# Side-chain swaps in an antibody Fv against an iron-dependent repressor

The surface covered by this antibody Fv lay on an iron-dependent repressor from Thermoplasmatales. It was largely helical, with adjoining loops and strands, and mixed aliphatic side chains and prolines with polar and charged groups. Binding was never measured, and all structures and outcomes here were computed.

Target sequence: MEITKKERDCIVKIKELSGSFPPRLSDLAVGLNIKPPTAIELLERLERKGLIKKEHGMIILTDNGNNEYSKIMLAHRTYETLLSMSGVSAEDACLQAEKIDYLMEPESMRHVLKSLGSPEKCPHGKPIPKE

Starting Fv: VH: EVQLVQSGAEVKKPGESLKISCKGSGYTFTSNGIGWVRQMPGKGLEWMGMINPKSGKTYYSEKFKVQVTISADKSISTAYLQWSSLKASDTAMYYCARTAWGGAPTLDYWGQGTLVTVSS VL: DIVMTQTPLSLSVTPGQPASISCRSSQSLDNKWLPNALHWYLQKPGQSPQLLIYEISNRFSGVPDRFSGSGSGTDFTLKISRVEAEDVGVYYCMQSLDWPYTFGQGTKVEIK

Co-folded model of the target and the binder:
Amino acid sequence: MEITKKERDCIVKIKELSGSFPPRLSDLAVGLNIKPPTAIELLERLERKGLIKKEHGMIILTDNGNNEYSKIMLAHRTYETLLSMSGVSAEDACLQAEKIDYLMEPESMRHVLKSLGSPEKCPHGKPIPKE
Amino acid sequence: EVQLVQSGAEVKKPGESLKISCKGSGYTFTSNGIGWVRQMPGKGLEWMGMINPKSGKTYYSEKFKVQVTISADKSISTAYLQWSSLKASDTAMYYCARTAWGGAPTLDYWGQGTLVTVSS
Amino acid sequence: DIVMTQTPLSLSVTPGQPASISCRSSQSLDNKWLPNALHWYLQKPGQSPQLLIYEISNRFSGVPDRFSGSGSGTDFTLKISRVEAEDVGVYYCMQSLDWPYTFGQGTKVEIK
């Protein structure tokens, strides 16, 4: 699925804000630090792509939305690990990964992860999705 | 019981600085926003901006963005509205209000107001 | 900015009679992602504003049932079924769909 940086940030933020309850639009706009109409436009685009849905005023990632999140995290955490092993600080590695993780093809990232020894966790201790 | 208690009335001269406060109690201070509303003498209500005390992020009406600074100290459950150089046109009543985000944002509880008078 | 226009700006009512205040927004407030972003406040003489009706039609805690709100799109109404002396003050609508949040001009309600 082809998504923009803003759409990537939105998917990740929806997942981060989802605790016992999924977020509402206001939670998302505040969390992304963007105006509500901008957040609404992003949600309309993600809904048209089948990545989110609305239930009882809450924003929910669909199965495809959760799959997209997993692809982003695989790429993000694999690239962080590569950079960290190459001497980049964990903080800088995270910042670089955010710029490109949504552009990375998952199968290619699985090959990179294997070449790194198939680590289970990224430099920040987060699990790296394998499948 | 949710309460917002503001600092007392101020009489100032043009060019002076001022920082007024709004202390929240009876709820988890970081779970809601704090907004500031201006009411000029004999006039209606104008939303100035707000702060998310959890993150420290601020959001301003364009009209007020250069004129004031909104801040918070979550360790003492207090938000602030601050001027570096007051003008006579800043004479007004200033309210803080809690911004609840559970649905459409609302200003559900209000402080008692702080009257700021700026005169030569 | 979304402009909120109230009518009338002043209202003189005989005690026990109904009152109705209109609020119109410069753009639709209908939105499936942030619904019902229209609220009503009352500022009694010498007091802070207080939340009266939130999300178009829900009465805030302690608000008498003679107050009701309705509307959609760009047109919203606050009704008081029987005006009492304690209802005197200035009524404001406010939208919270977009920053900056904006108020109507206010409607001053007085007793004849």

Residues are numbered sequentially along each chain, not by an antibody scheme. Each candidate carried one swap and was compared with the template, the best design up to that point.

## 1. Light-chain Asn31→Trp

Light-chain Asn31→Trp lowered the predicted affinity. In the template, this CDR-L1 asparagine rested against Ile40 on a target helix, whereas the tryptophan variant could not be placed with confidence. The indole may have been too large for the space.

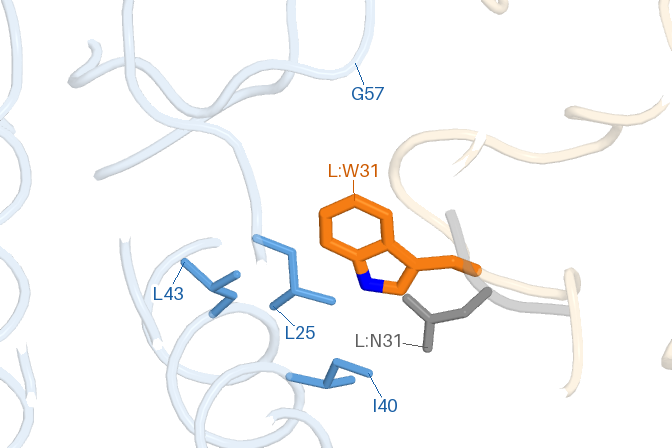
Light-chain Asn31→Trp near target Leu25, Ile40 and Leu43, with the old side chain gray, the new one orange and target residues blue. Each close-up shows one of several predicted models, with close polar atoms joined by dashes; the text follows the consensus of the predictions, so the two can differ.

## 2. Light-chain Leu34→His

Given light-chain Leu34→His, binding was expected to diminish. The CDR-L1 leucine had made a hydrophobic contact with target Leu25, and no reliable arrangement emerged with histidine. A polar ring was probably a poor partner for that aliphatic side chain.

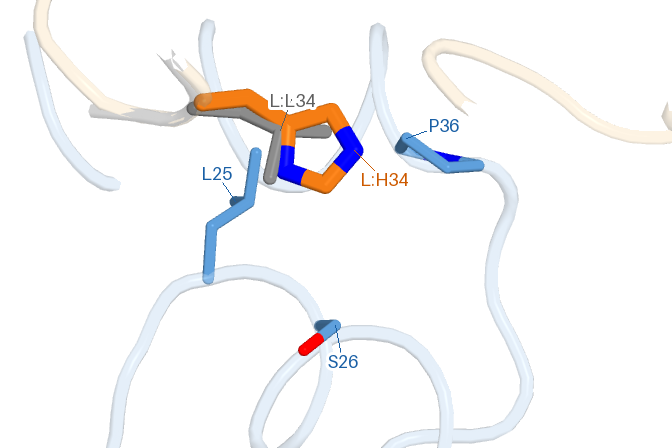
Light-chain Leu34→His with target Leu25, Ser26 and Pro36.

## 3. Heavy-chain Ser55→Leu

Heavy-chain Ser55→Leu moved predicted binding up relative to the template. The CDR-H2 serine had no consistent contact, while leucine brushed target Val30 and Gly31. Elsewhere, light-chain Asp98 lost its salt bridge to target Lys35. Extra nonpolar cover over Val30 may have helped, although so light a touch explained the gain only weakly. This candidate became the template.

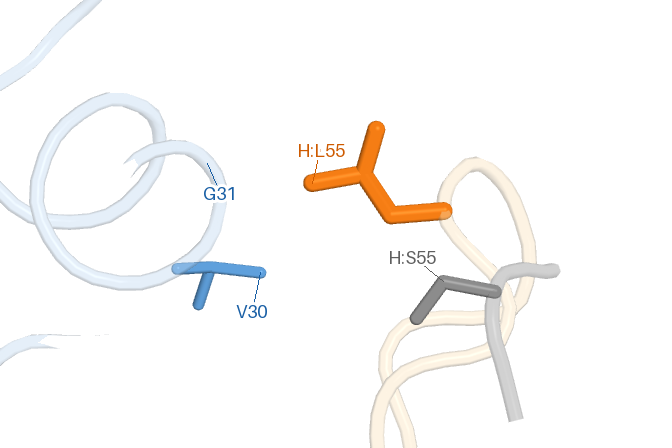
Heavy-chain Ser55→Leu with target Val30 and Gly31.

## 4. Light-chain Trp99→Tyr

For light-chain Trp99→Tyr, the prediction was weaker binding. The CDR-L3 tryptophan had lain across target Ala29, Val30, Lys35 and Pro36, with a backbone hydrogen bond to Lys35. The tyrosine variant had no well-defined placement, suggesting that a smaller, more polar ring could not span the same patch.

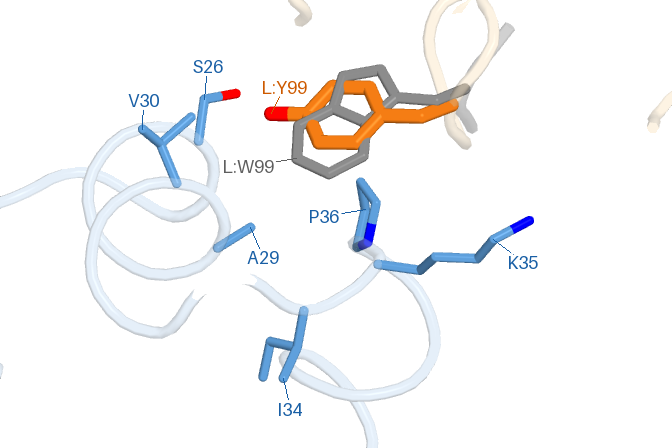
Light-chain Trp99→Tyr with target Ala29, Val30, Lys35 and Pro36.

## 5. Light-chain Asp98→Asn

The light-chain Asp98→Asn variant showed reduced binding in the model. The CDR-L3 aspartate had sat against target Pro37, and asparagine left the binding geometry uncertain. Because the two residues are similar in size, the lost charge was a plausible cause, even though this template lacked the salt bridge to target Lys35.

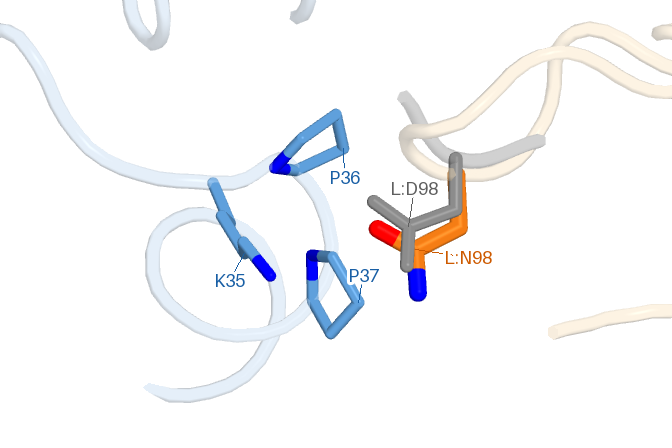
Light-chain Asp98→Asn with target Lys35, Pro36 and Pro37.

## 6. Heavy-chain Met50→Ile

Upon heavy-chain Met50→Ile, the complex was predicted to form less readily. The CDR-H2 methionine had just reached target Val30, while isoleucine made no lasting contact. The shorter, branched side chain may have lacked the reach or disturbed neighbouring binder residues.

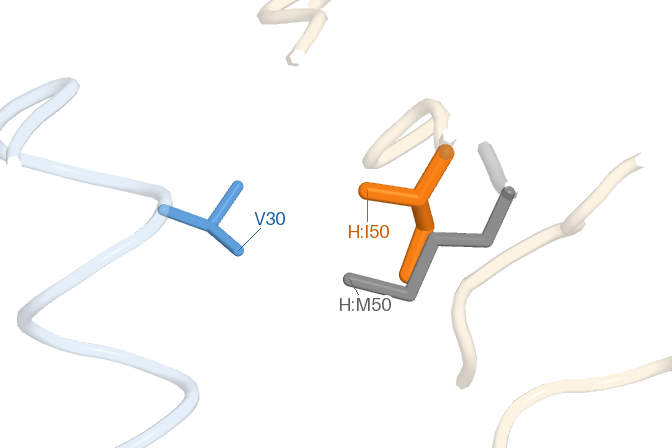
Heavy-chain Met50→Ile with target Val30.

## 7. Heavy-chain Ser31→Glu

Heavy-chain Ser31→Glu left the predicted affinity about the same. Neither residue at this CDR-H1 position engaged the target consistently, so the added charge presumably had no partner. The swap was not kept.

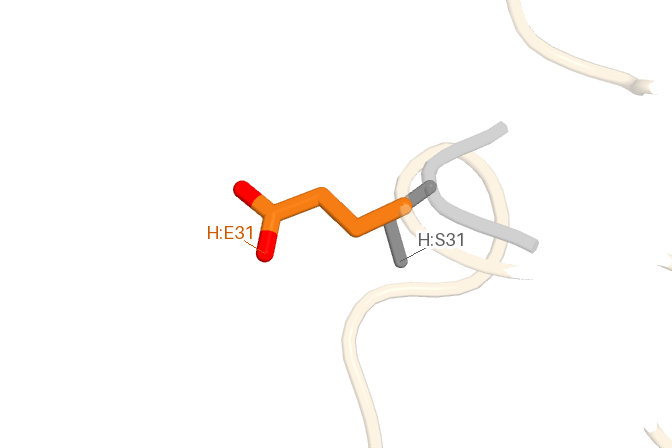
Heavy-chain Ser31→Glu, with no target residue near enough to be drawn.

## 8. Heavy-chain Gly102→Arg

Given heavy-chain Gly102→Arg, expected binding was essentially unaltered. Both residues at this CDR-H3 position only grazed target Arg24. The flexible new side chain may have kept its positive charge clear of the target's. The template retained glycine.

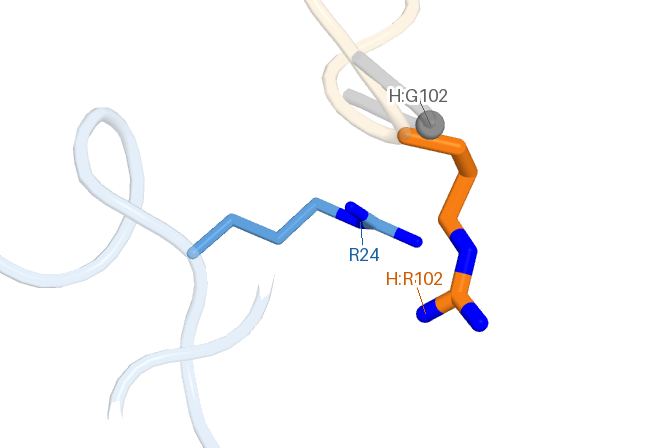
Heavy-chain Gly102→Arg with target Arg24.

## 9. Heavy-chain Lys57→Ser

Heavy-chain Lys57→Ser brought computed binding below that of the template. The CDR-H2 lysine had leaned on target Val30, and the serine variant could not be positioned reliably. Lysine's methylene groups can serve as a hydrophobic surface, which serine was probably too short to supply.

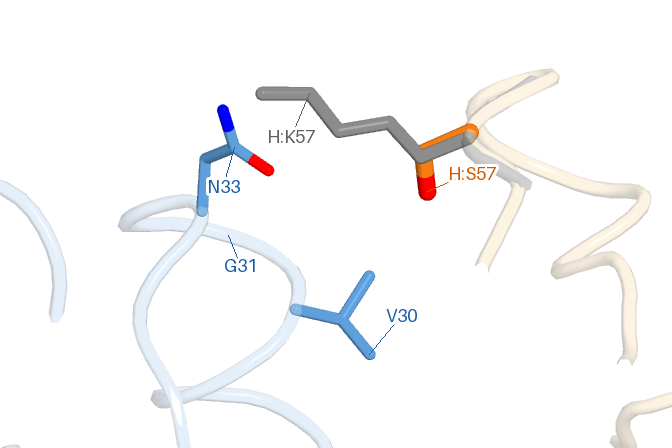
Heavy-chain Lys57→Ser, laid onto the earlier design's pose, with target Val30, Gly31 and Asn33.

## 10. Light-chain Leu97→Tyr

For light-chain Leu97→Tyr, the prediction was stronger binding. The CDR-L3 leucine had only skimmed target Pro36 and Ile40, whereas tyrosine settled against Ile40, which light-chain Trp33 ceased to cover. The aromatic ring appeared to fill the space beside this helix more fully. The swap was carried forward alongside heavy-chain Leu55.

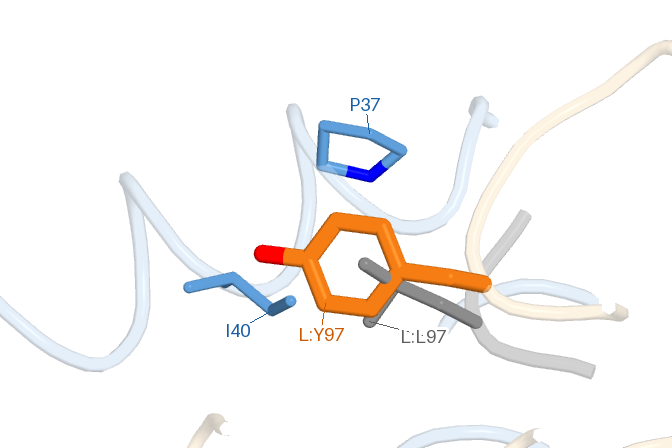
Light-chain Leu97→Tyr with target Pro37 and Ile40.

## 11. Light-chain Asp98→Ile

The light-chain Asp98→Ile variant showed greatly reduced binding in the model. Aspartate had still rested on target Pro37, and isoleucine gave no trustworthy placement. Like asparagine, it removed a negative charge near target Lys35, and its branched, nonpolar shape may have added to the cost.

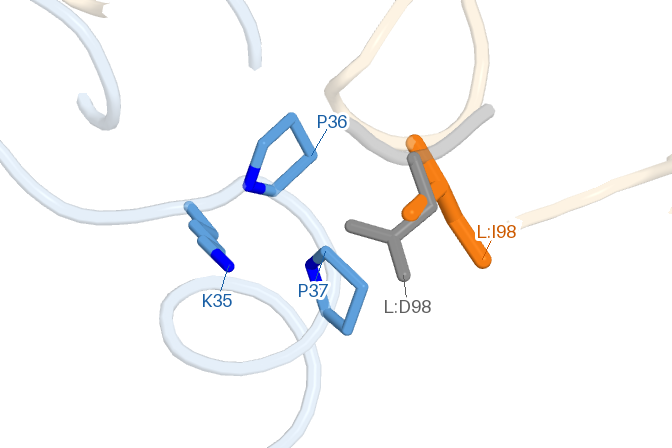
Light-chain Asp98→Ile with target Lys35, Pro36 and Pro37.

## 12. Heavy-chain Trp101→Asp

Heavy-chain Trp101→Asp raised the predicted affinity greatly. The CDR-H3 tryptophan had lain on target Val30. Aspartate instead sat against target Arg24, made a backbone hydrogen bond to it, and hydrogen-bonded to target Ser26. Heavy-chain Lys57 also gained a hydrogen bond to the backbone of target Gly31, while coming close to the like charge of target Lys13.

A small acidic residue probably suited this basic, polar patch, and removing the indole may have let the neighbouring loop settle differently. This candidate became the template.

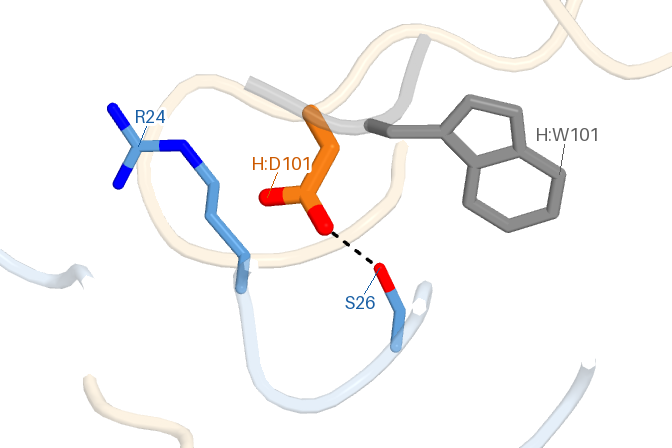
Heavy-chain Trp101→Asp with target Arg24 and Ser26, the old binder laid onto the new pose.

## 13. Light-chain Pro35→Val

Given light-chain Pro35→Val, binding was expected to weaken. Both residues made only marginal contact with target Lys54, and light-chain Trp33 regained its contact with target Ile40, so the contacts did not explain the loss. Proline may have helped to hold CDR-L1 in shape.

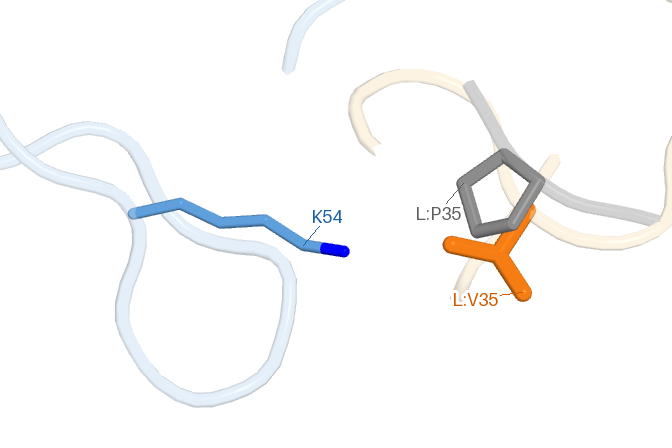
Light-chain Pro35→Val with target Lys54.

## 14. Heavy-chain Asp101→Pro

Heavy-chain Asp101→Pro moved predicted binding down relative to the template. Proline kept none of aspartate's contacts with target Arg24 and Ser26, and heavy-chain Gly102 lost its own backbone hydrogen bond to Arg24. Besides lacking a polar side chain, proline may have bent CDR-H3 away from this patch.

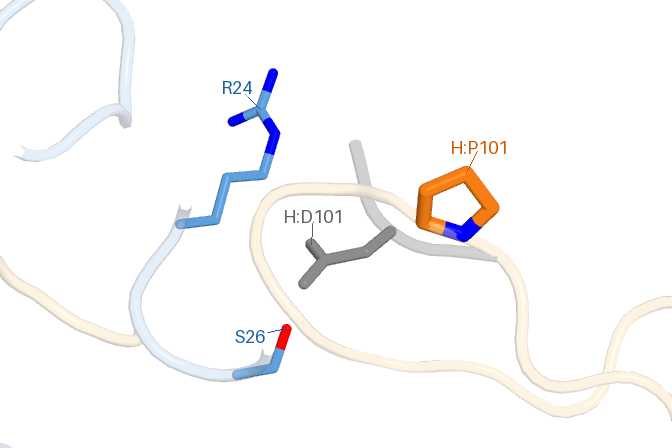
Heavy-chain Asp101→Pro with target Arg24 and Ser26.

## 15. Light-chain Leu34→Lys

For light-chain Leu34→Lys, the prediction was much weaker binding. Leucine had covered target Leu25, and the lysine variant found no dependable fit. Together with the histidine result, this suggested a need for a nonpolar side chain here, with a charge being especially costly to bury.

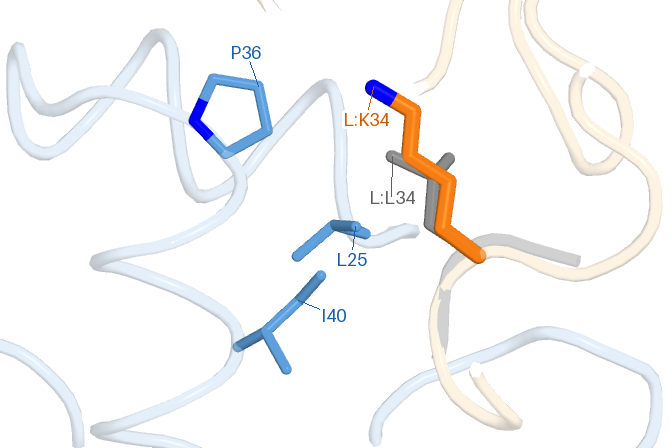
Light-chain Leu34→Lys with target Leu25, Pro36 and Ile40.

## 16. Light-chain Asn31→Tyr

The light-chain Asn31→Tyr variant showed sharply reduced binding in the model. Asparagine had rested on target Ile40, but tyrosine held no stable contact. Light-chain Trp33 picked up Ile40 and a hydrogen bond to target Glu47, while heavy-chain Gly102 lost its backbone hydrogen bond to target Arg24. As with tryptophan, a bulky ring seemed not to fit, and here it may have shifted the wider interface.

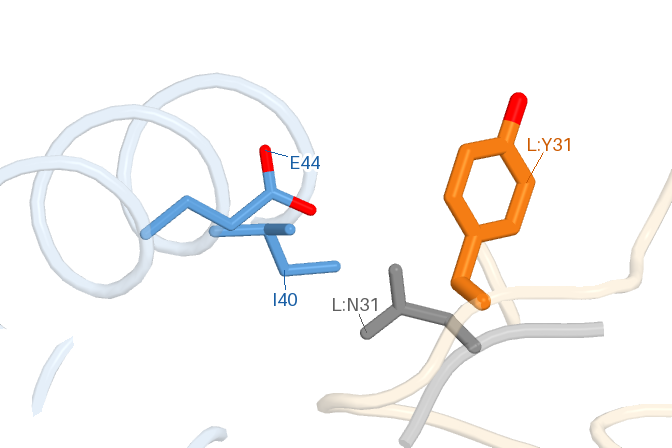
Light-chain Asn31→Tyr with target Ile40 and Glu44.

## The resulting design and the target's preferences

The best design was candidate 12, carrying heavy-chain Ser55→Leu + heavy-chain Trp101→Asp + light-chain Leu97→Tyr. Its predicted binding was far better than that of the starting Fv, and its interface was modelled with confidence.

Final Fv: VH: EVQLVQSGAEVKKPGESLKISCKGSGYTFTSNGIGWVRQMPGKGLEWMGMINPKLGKTYYSEKFKVQVTISADKSISTAYLQWSSLKASDTAMYYCARTADGGAPTLDYWGQGTLVTVSS VL: DIVMTQTPLSLSVTPGQPASISCRSSQSLDNKWLPNALHWYLQKPGQSPQLLIYEISNRFSGVPDRFSGSGSGTDFTLKISRVEAEDVGVYYCMQSYDWPYTFGQGTKVEIK

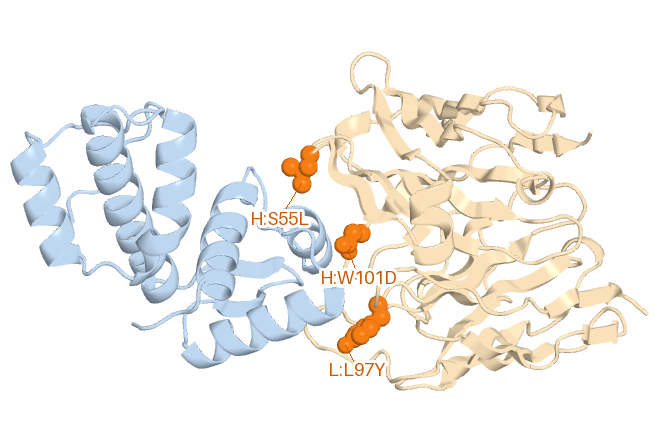
The whole final complex, with the target pale blue, the binder pale orange and side chains that differ from the start as orange spheres.

On the light chain, the predictions favored close cover of the target's nonpolar surface: aliphatic Leu34 on target Leu25, aromatic Tyr97 on target Pro37 and Ile40, and the broad ring of Trp99 across target Ala29, Val30, Lys35 and Pro36. They also favored compact Asn31, rigid Pro35 and acidic Asp98 on that chain. Light-chain Lys32 formed a salt bridge with target Glu47, and light-chain Trp33 lay on a patch including target Leu43, Ile52 and Ile59, but neither was varied.

On the heavy chain, they favored a small, hydrogen-bonding acid at position 101, facing target Arg24 and Ser26, and the nonpolar reach of Met50, Leu55 and Lys57 around target Val30. Charges added at heavy-chain positions 31 and 102 made little difference. The predictions argued against bulky rings at light-chain 31, polar or charged residues at light-chain 34, loss of the acid at light-chain 98, a smaller ring at light-chain 99, shorter side chains at heavy-chain 50 and 57, and proline at heavy-chain 101.